The target is ATP synthase subunit delta from an unclassified Acidobacteriota bacterium, possibly just one domain of it.

Target sequence: MTSHTAATRYARALFDVALKESDVRQAGRDLAAFAALVAGNDGLWRVLTNPAVPAPRKQKVIEALLAQAGTIPPVLAKLLVLLASRDRLVLLPELAKAYETRVMQHENVVRAEVVTAVPLPADRVGALTAGLSRATGRQVQLEARIDPSIIGGAVTRVGSTVYDGSIATQLKKIKEQLATTD

Starting binder sequence: SDEEEFRRLARRAERLSRRAYRRGDREAAREAIRTMRRMERITKDPPIRLEVVAEIYELMDYFGIPDN

Folding the sequences together gives this model.
């Protein structure tokens, strides 16, 4: 068996298709809610994971639940039915977690832009990139630009947040922001 | 038709996948993956595309084939 679990493969497949067809975050929320509904109901979970219950019966239960759930993305609905027909519903909690992890990894790559009045040396760009990555816990793609109209220091944008002042001060502020909500 | 072509590719991908697993044949696995990538492009049904992509990733993981 490979190092990847079946749950990880299904999560990757759902993510890749959802990325092209629908809102990946909404699909993740719907998947998590469905998994919680099923796993949080002991009677339902016991039936759906019992090997003595035929897969076609598990499929009918899933289809009934989907009919009651309101708007579920069709790709997610198909995945849930597929898991039932293959008697793999036991994977559902792990699949929901693996999908969430993949969404978080996708969104943890953030673009940053640093704007200075004069060119930054390449070693300063590298140091800033590494510092931002350490401070945010995210993979940072840093682009350096020159704007002679700015007055002193640097302006750095990380995602939608803007920092100004010295690069050292900016890294300190970012690190402090991450520490305040733990 | 696209449906007829999809079914033809599915039968081919199934034969290649069986050979790959039975004989440890990485080249048959690569060919199965290429065949399934064509199936992925042909289908207009996202649920079917999901099933095809899941099979592609299973082959890639099992045989250590990178996603280029």
């Amino acid at each position: 068996m490979t190092s990847h679990t079946a749950a990880t493969r299904y999560a990757r497949a759902l993510f890749d298709v959802a990325l092209k067809e629908s809102d990946v975050r909404q699909a993740g929320r719907d998947l998590a809610a469905f998994a919680a509904l099923v796993a949080g109901n002991d009677g339902l979970w016991r039936v759906l994971t019992n090997p003595a219950v035929p897969a076609p019966r598990k499929q009918k239960v899933i289809e009934a639940l989907l009919a009651q759930a309101g708007t579920i993305p069709p790709v997610l609905a198909k995945l849930l039915v597929l898991l039932a027909s293959r008697d793999r519903l036991v994977l559902l909690p792990e699949l929901a977690k693996a999908y969430e992890t993949r969404v978080m990894q996708h969104e943890n790559v953030v673009r940053a832009e640093v704007v200075t009045a004069v060119p930054l040396p390449a070693d300063r760009v590298g140091a800033l990139t590494a510092g931002l990555s350490r401070a945010t816990g995210r993979q940072v793609q840093l682009e350096a630009r020159i704007d002679p109209s700015i007055i002193g220091g640097a302006v750095t944008r990380v995602g939608s947040t803007v920092y100004d002042g010295s690069i050292a001060t900016q890294l300190k502020k970012i690190k402090e922001q991450l520490a305040t909500t733990d | 038709s696209d449906e007829e072509e999809f079914r033809r590719l599915a039968r081919r991908a199934e034969r290649l996948s069986r050979r790959a697993y039975r004989r440890g044949d990485r080249e048959a696995a690569r060919e199965a993956i290429r065949t399934m990538r064509r199936m992925e492009r042909i289908t207009k049904d996202p649920p079917i595309r999901l099933e095809v992509v899941a099979e592609i990733y299973e082959l890639m993981d099992y045989f250590g084939i990178p996603d280029n």

Nothing here was tested in a lab: every structure and every effect on binding is a model's prediction.

The predicted interaction between the target and the Y57D variant suffers compared with the reference, meaning the best design so far, which here is the starting binder. On the binder's third helix, Y57 rests against the target's R9, R12 and A13 and hydrogen bonds to its D16. Aspartate gives all of that up, instead touching and hydrogen bonding to the target's Y10 and forming a salt bridge with R88. The pose shifts, and the binder's D61 loses its salt bridge to the target's R9. The new contacts apparently do not repay the loss, so tyrosine stays.

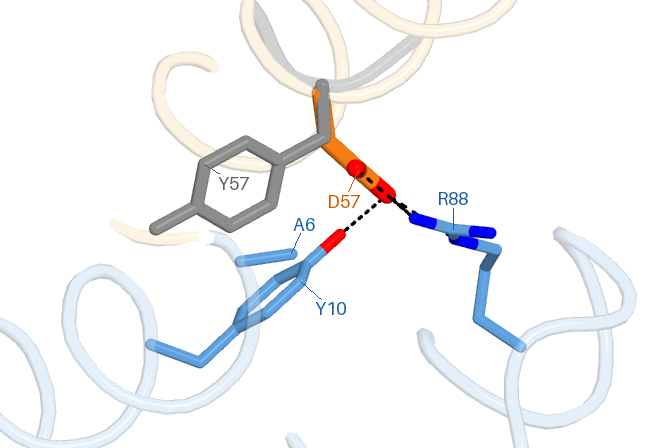
Y57D near the target's A6, Y10 and R88, with the old binder laid onto the new pose, the old side chain in gray, the new one in orange and target residues in blue. Dashes in these pictures mark polar contacts in a single prediction; some don't hold up in repeat predictions, and the text doesn't count them.

If we introduce P46K, the model gives us looser binding. P46, at the start of the binder's third helix, leans on the target's E21. Lysine forms a salt bridge with that glutamate and touches the target's V17, which sounds like a good trade. The contacts do not explain the result, but proline's rigid backbone may help set up the helix. We keep P46.

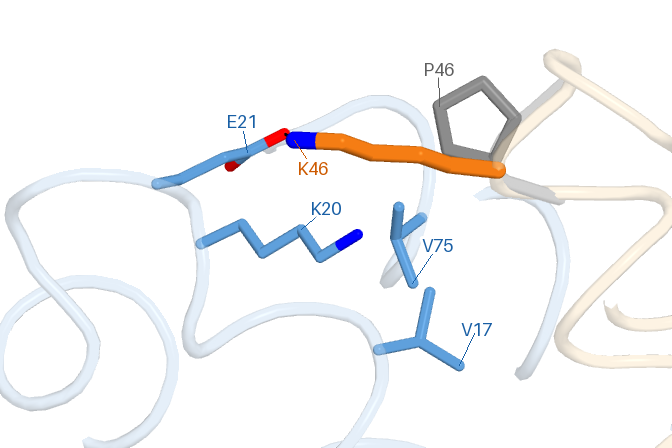
P46K with the target's V17, K20, E21 and V75.

With D61Y applied, predicted binding to the target is enhanced. The aspartate, late in the binder's third helix, forms a salt bridge with the target's R9. Tyrosine instead lies against R9 and also reaches the target's M1 and T5, while the binder's E58 takes over the salt bridge. The likely benefit is that the ring covers more surface while the arginine still has a charged partner. This variant becomes the reference.

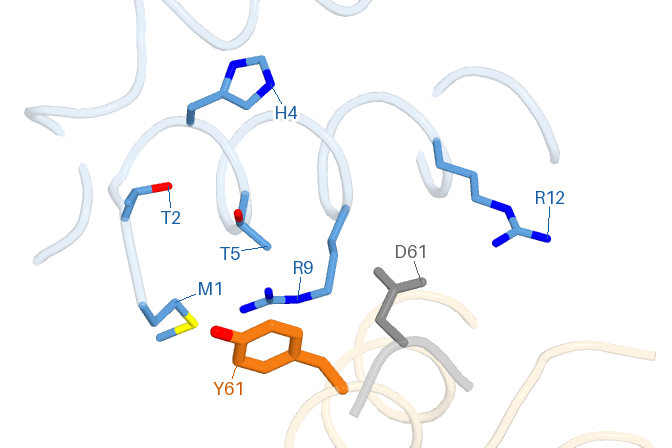
D61Y with the target's M1, T2, H4, T5, R9 and R12.

For the E55K variant, the computed result is a large loss of binding relative to the reference. E55, midway along the binder's third helix, pairs with the target's R86. With lysine there, the model cannot place the binder with any confidence. Reversing the charge probably turns an attraction into a repulsion, and the mutation is dropped.

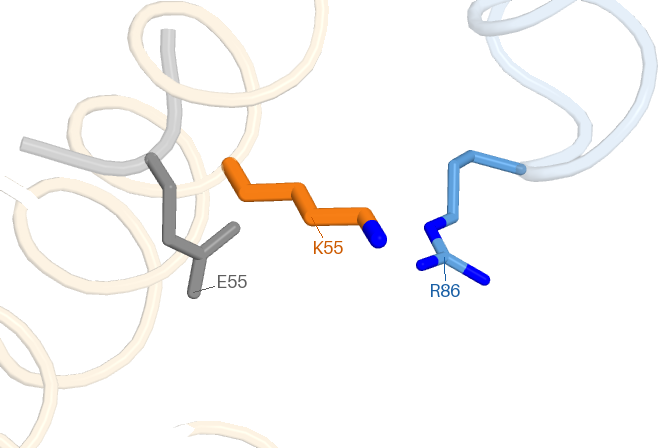
E55K with the target's R86.

With Y57E in place, the binder is predicted to fall far short of the reference. In the current design, Y57 sits against the target's R9, R12 and A13 and hydrogen bonds to both R12 and D16. The glutamate variant has no reliable pose. An acid might seem a natural partner for the arginines, but it lacks the ring's flat surface and could be repelled by D16. Y57 remains.

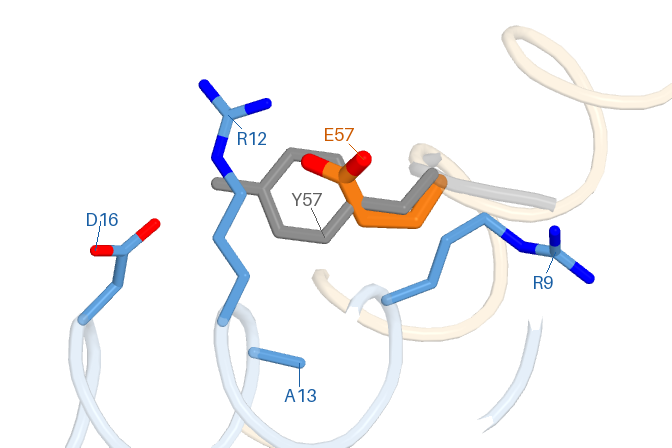
Y57E, laid onto the earlier design's pose, with the target's R9, R12, A13 and D16.

The modelled interaction between the target and the Y57H variant suffers badly. Histidine still touches the target's R9, but loses the contacts with R12 and A13 along with tyrosine's hydrogen bonds. The binder's E58 also leaves R9 for the target's Y10 and R86. A smaller polar ring seems unable to span the distance to D16, and the reference is unchanged.

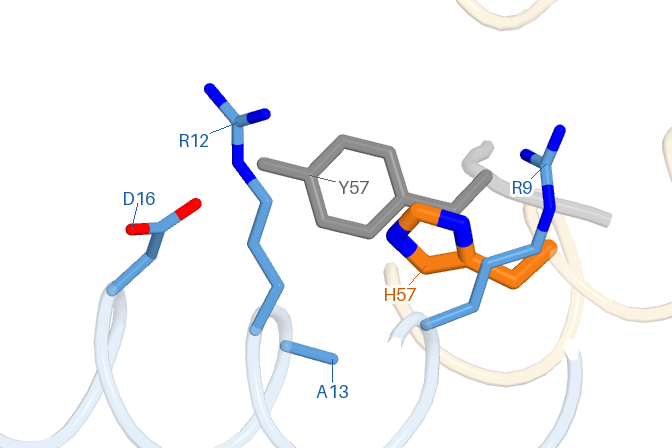
Y57H with the target's R9, R12, A13 and D16.

If we introduce P46V, we see much looser predicted binding. Proline's contact with the target's E21 gives way to a complex too uncertain to read. Valine is compact and nonpolar, much like proline, so its poor showing alongside lysine's suggests that the backbone constraint is what matters here. Proline is retained.

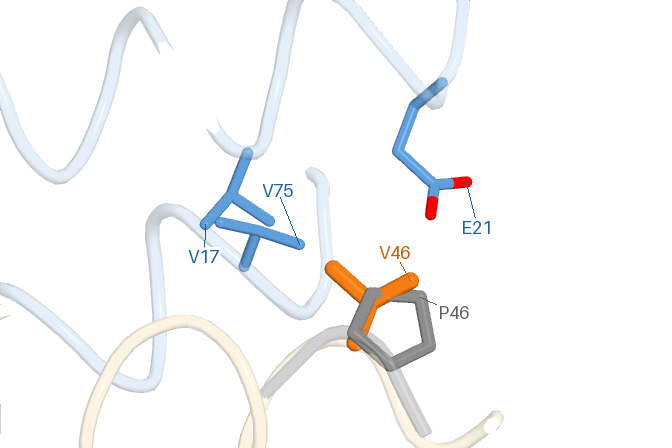
P46V, laid onto the earlier design's pose, with the target's V17, E21 and V75.

With Y57F applied, binding is expected to be sharply reduced. Phenylalanine keeps the ring and removes only the hydroxyl, yet the model no longer finds a convincing pose. That points to tyrosine's hydrogen bonding, here with the target's R12 and D16, as a key part of its job. The mutation is set aside.

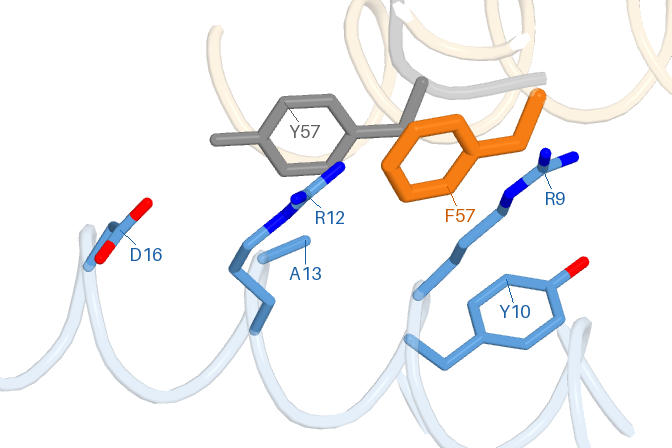
Y57F with the target's R9, Y10, R12, A13 and D16.

When we examine the M60Q variant, the result is a predicted gain in binding over the reference. M60, on the binder's third helix, has no consistent contact with the target. Glutamine just grazes the target's R12, while D67 in the binder's tail stops resting against that arginine. These small changes do not clearly explain the gain, though a polar amide may suit this charged edge better than methionine does. The new reference carries M60Q along with D61Y.

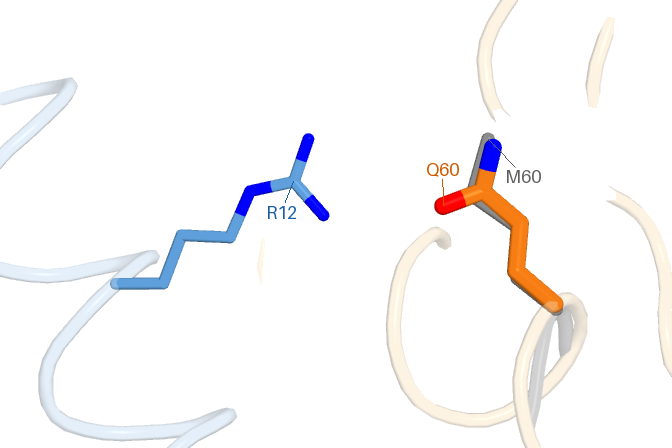
M60Q with the target's R12.

With Y57E in place on this updated design, the binder again appears to underperform the reference by a wide margin in the model. Tyrosine's packing on the target's R9, R12 and A13 and its hydrogen bond to D16 give way to an unresolved pose. The nearby Q60 evidently does not make an acid acceptable, and we keep Y57.

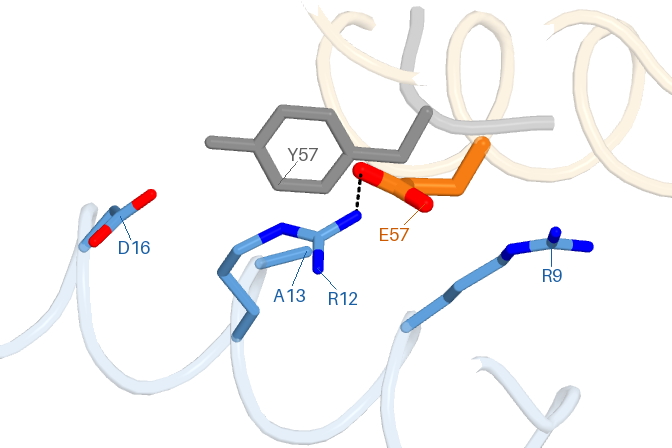
Y57E in the Q60 background, with the target's R9, R12, A13 and D16.

The predicted interaction between the target and the A54S variant is essentially unaffected. A54, in the middle of the binder's third helix, sits against the target's Y10. Serine only brushes Y10, A13, L82 and R86. Its hydroxyl makes no hydrogen bond to the target, and trading one small side chain for another seems to matter little. The reference keeps alanine.

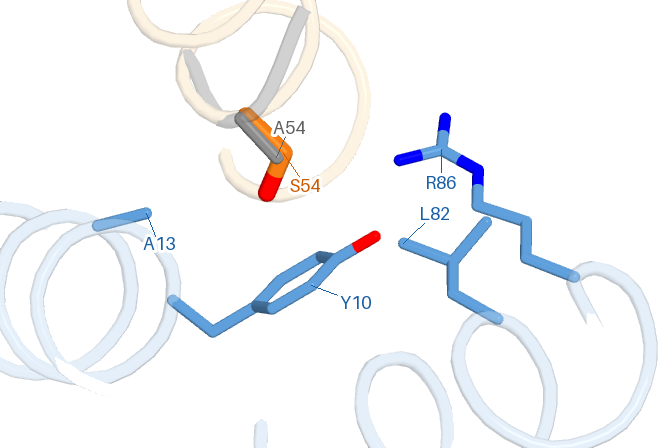
A54S with the target's Y10, A13, L82 and R86.

If we introduce Y57F now that Q60 is present, the model gives much looser binding. Where tyrosine lies across the target's R9, R12 and A13 and bonds to D16, phenylalanine again leaves the binder without a trustworthy placement. This reference has no hydrogen bond from Y57 to R12, which makes the one to D16 the likelier explanation. Tyrosine stays.

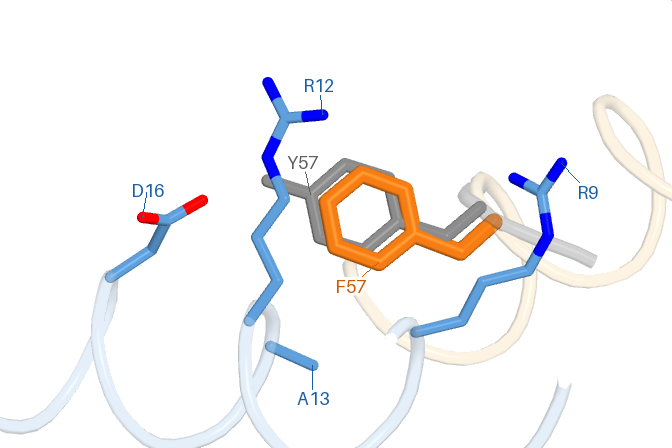
Y57F in the Q60 background, with the target's R9, R12, A13 and D16.

With A54I applied, computed binding is enhanced. Like alanine, isoleucine packs against the target's Y10, so it gains no new partner. A larger hydrophobic side chain plausibly fills the space beside that ring more fully, something serine could not offer. A54I joins M60Q and D61Y in the reference.

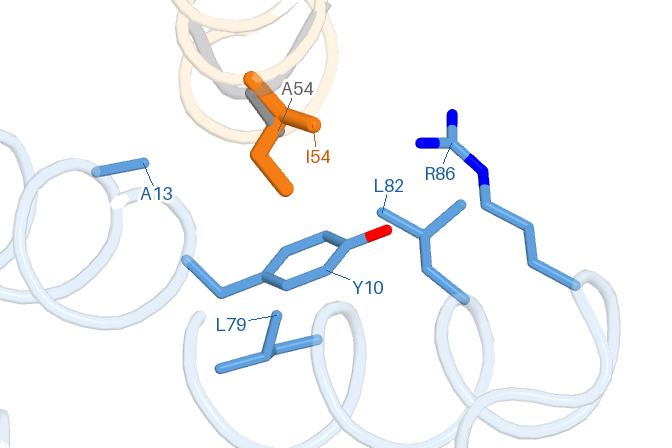
A54I with the target's Y10, A13, L79, L82 and R86.

Binding of the M36L variant comes out roughly level with the reference in the prediction. Position 36 is on the binder's second helix, and neither methionine nor leucine makes lasting contact with the target. A conservative swap off the interface is apparently tolerated, but it is not carried forward.

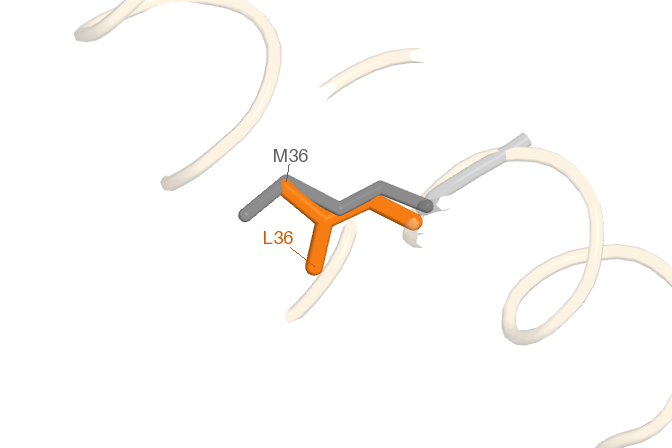
M36L, with no target residue close enough to be drawn.

With Y57F in place alongside I54, the binder is predicted to bind far less well than the reference. This time there is a pose to inspect. Tyrosine touches the target's R12 and A13 and bonds to D16, whereas phenylalanine touches only R9. As with histidine, the binder's E58 moves from the target's R9 to Y10 and R86. The binder's E40 also loses its salt bridge to the target's K20, and its P47 picks up the target's V75. The hydroxyl seems to hold the helix in position, so Y57 is kept.

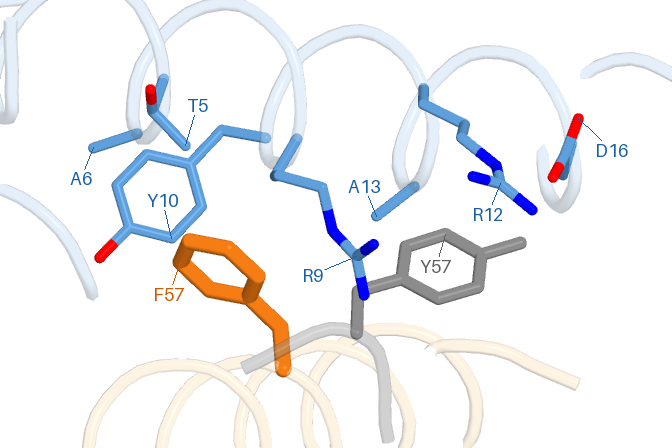
Y57F in the I54 background, with the target's T5, A6, R9, Y10, R12, A13 and D16.

The modelled interaction between the target and the E40N variant is about the same as for the reference. E40, on the binder's second helix, forms a salt bridge with the target's K20. Asparagine makes no regular contact, while the binder's E58 gains some packing against the target's R9. The bridge looks dispensable, as ion pairs exposed to water often are. With no gain, E40 remains.

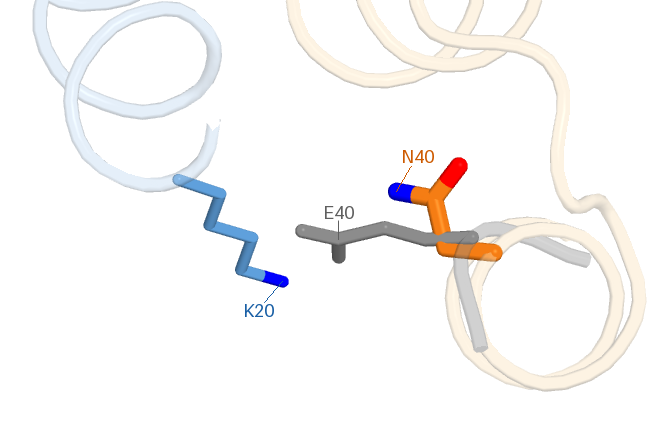
E40N with the target's K20.

If we introduce I54L, predicted binding holds steady. Leucine keeps isoleucine's contact with the target's Y10 and adds A13, while the salt bridge from the binder's E40 to the target's K20 disappears. The two side chains are the same size, so hydrophobic bulk probably counts for more here than the exact branching. I54 stays.

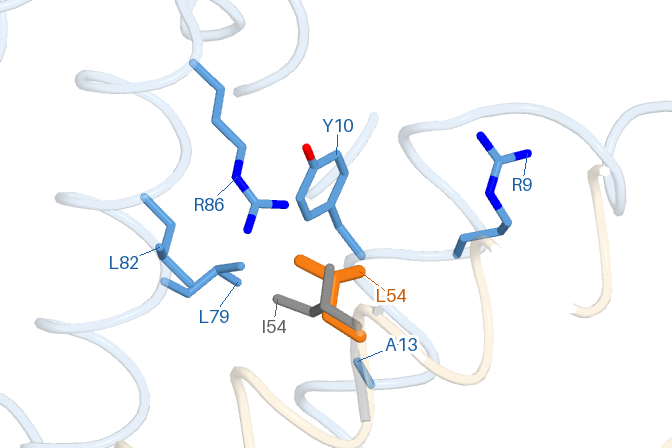
I54L with the target's R9, Y10, A13, L79, L82 and R86.

The best design overall carries A54I, M60Q and D61Y. It is predicted to bind far better than the starting binder, and the model is confident in its interface.

Final binder sequence: SDEEEFRRLARRAERLSRRAYRRGDREAAREAIRTMRRMERITKDPPIRLEVVIEIYELQYYFGIPDN

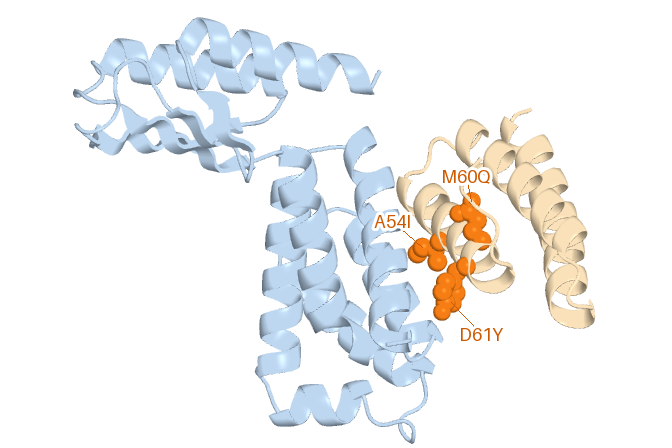
The final complex, with the target in pale blue, the binder in pale orange and the side chains that differ from the start as orange spheres.

For this target, the predictions favor a helix that lays hydrophobic side chains along a strip bordered by charges. The binder's L50 sits among the target's A13, V17, V75, K78 and L79, with the binder's V53 on A13 and P47 on P74 and K78, although none of these positions was varied. Binder position 54 does best with isoleucine or leucine against the target's Y10. Position 57 wants tyrosine, whose ring covers the target's R12 and A13 while its hydroxyl reaches D16. Tyrosine also beats aspartate at position 61, against the target's T5 and R9, and glutamine beats methionine at 60.

Around that strip, the favored design matches the target's charges: the binder's E55 pairs with R86, E58 with R9, E51 with K78, D67 with R12 and R49 with E21. Of these, only E55 was mutated, and the binder's separate bridge from E40 to K20 appears optional. The predictions argue against a positive charge facing the target's R86, against replacing the binder's P46, and against exchanging its Y57 for an acid, histidine or even phenylalanine.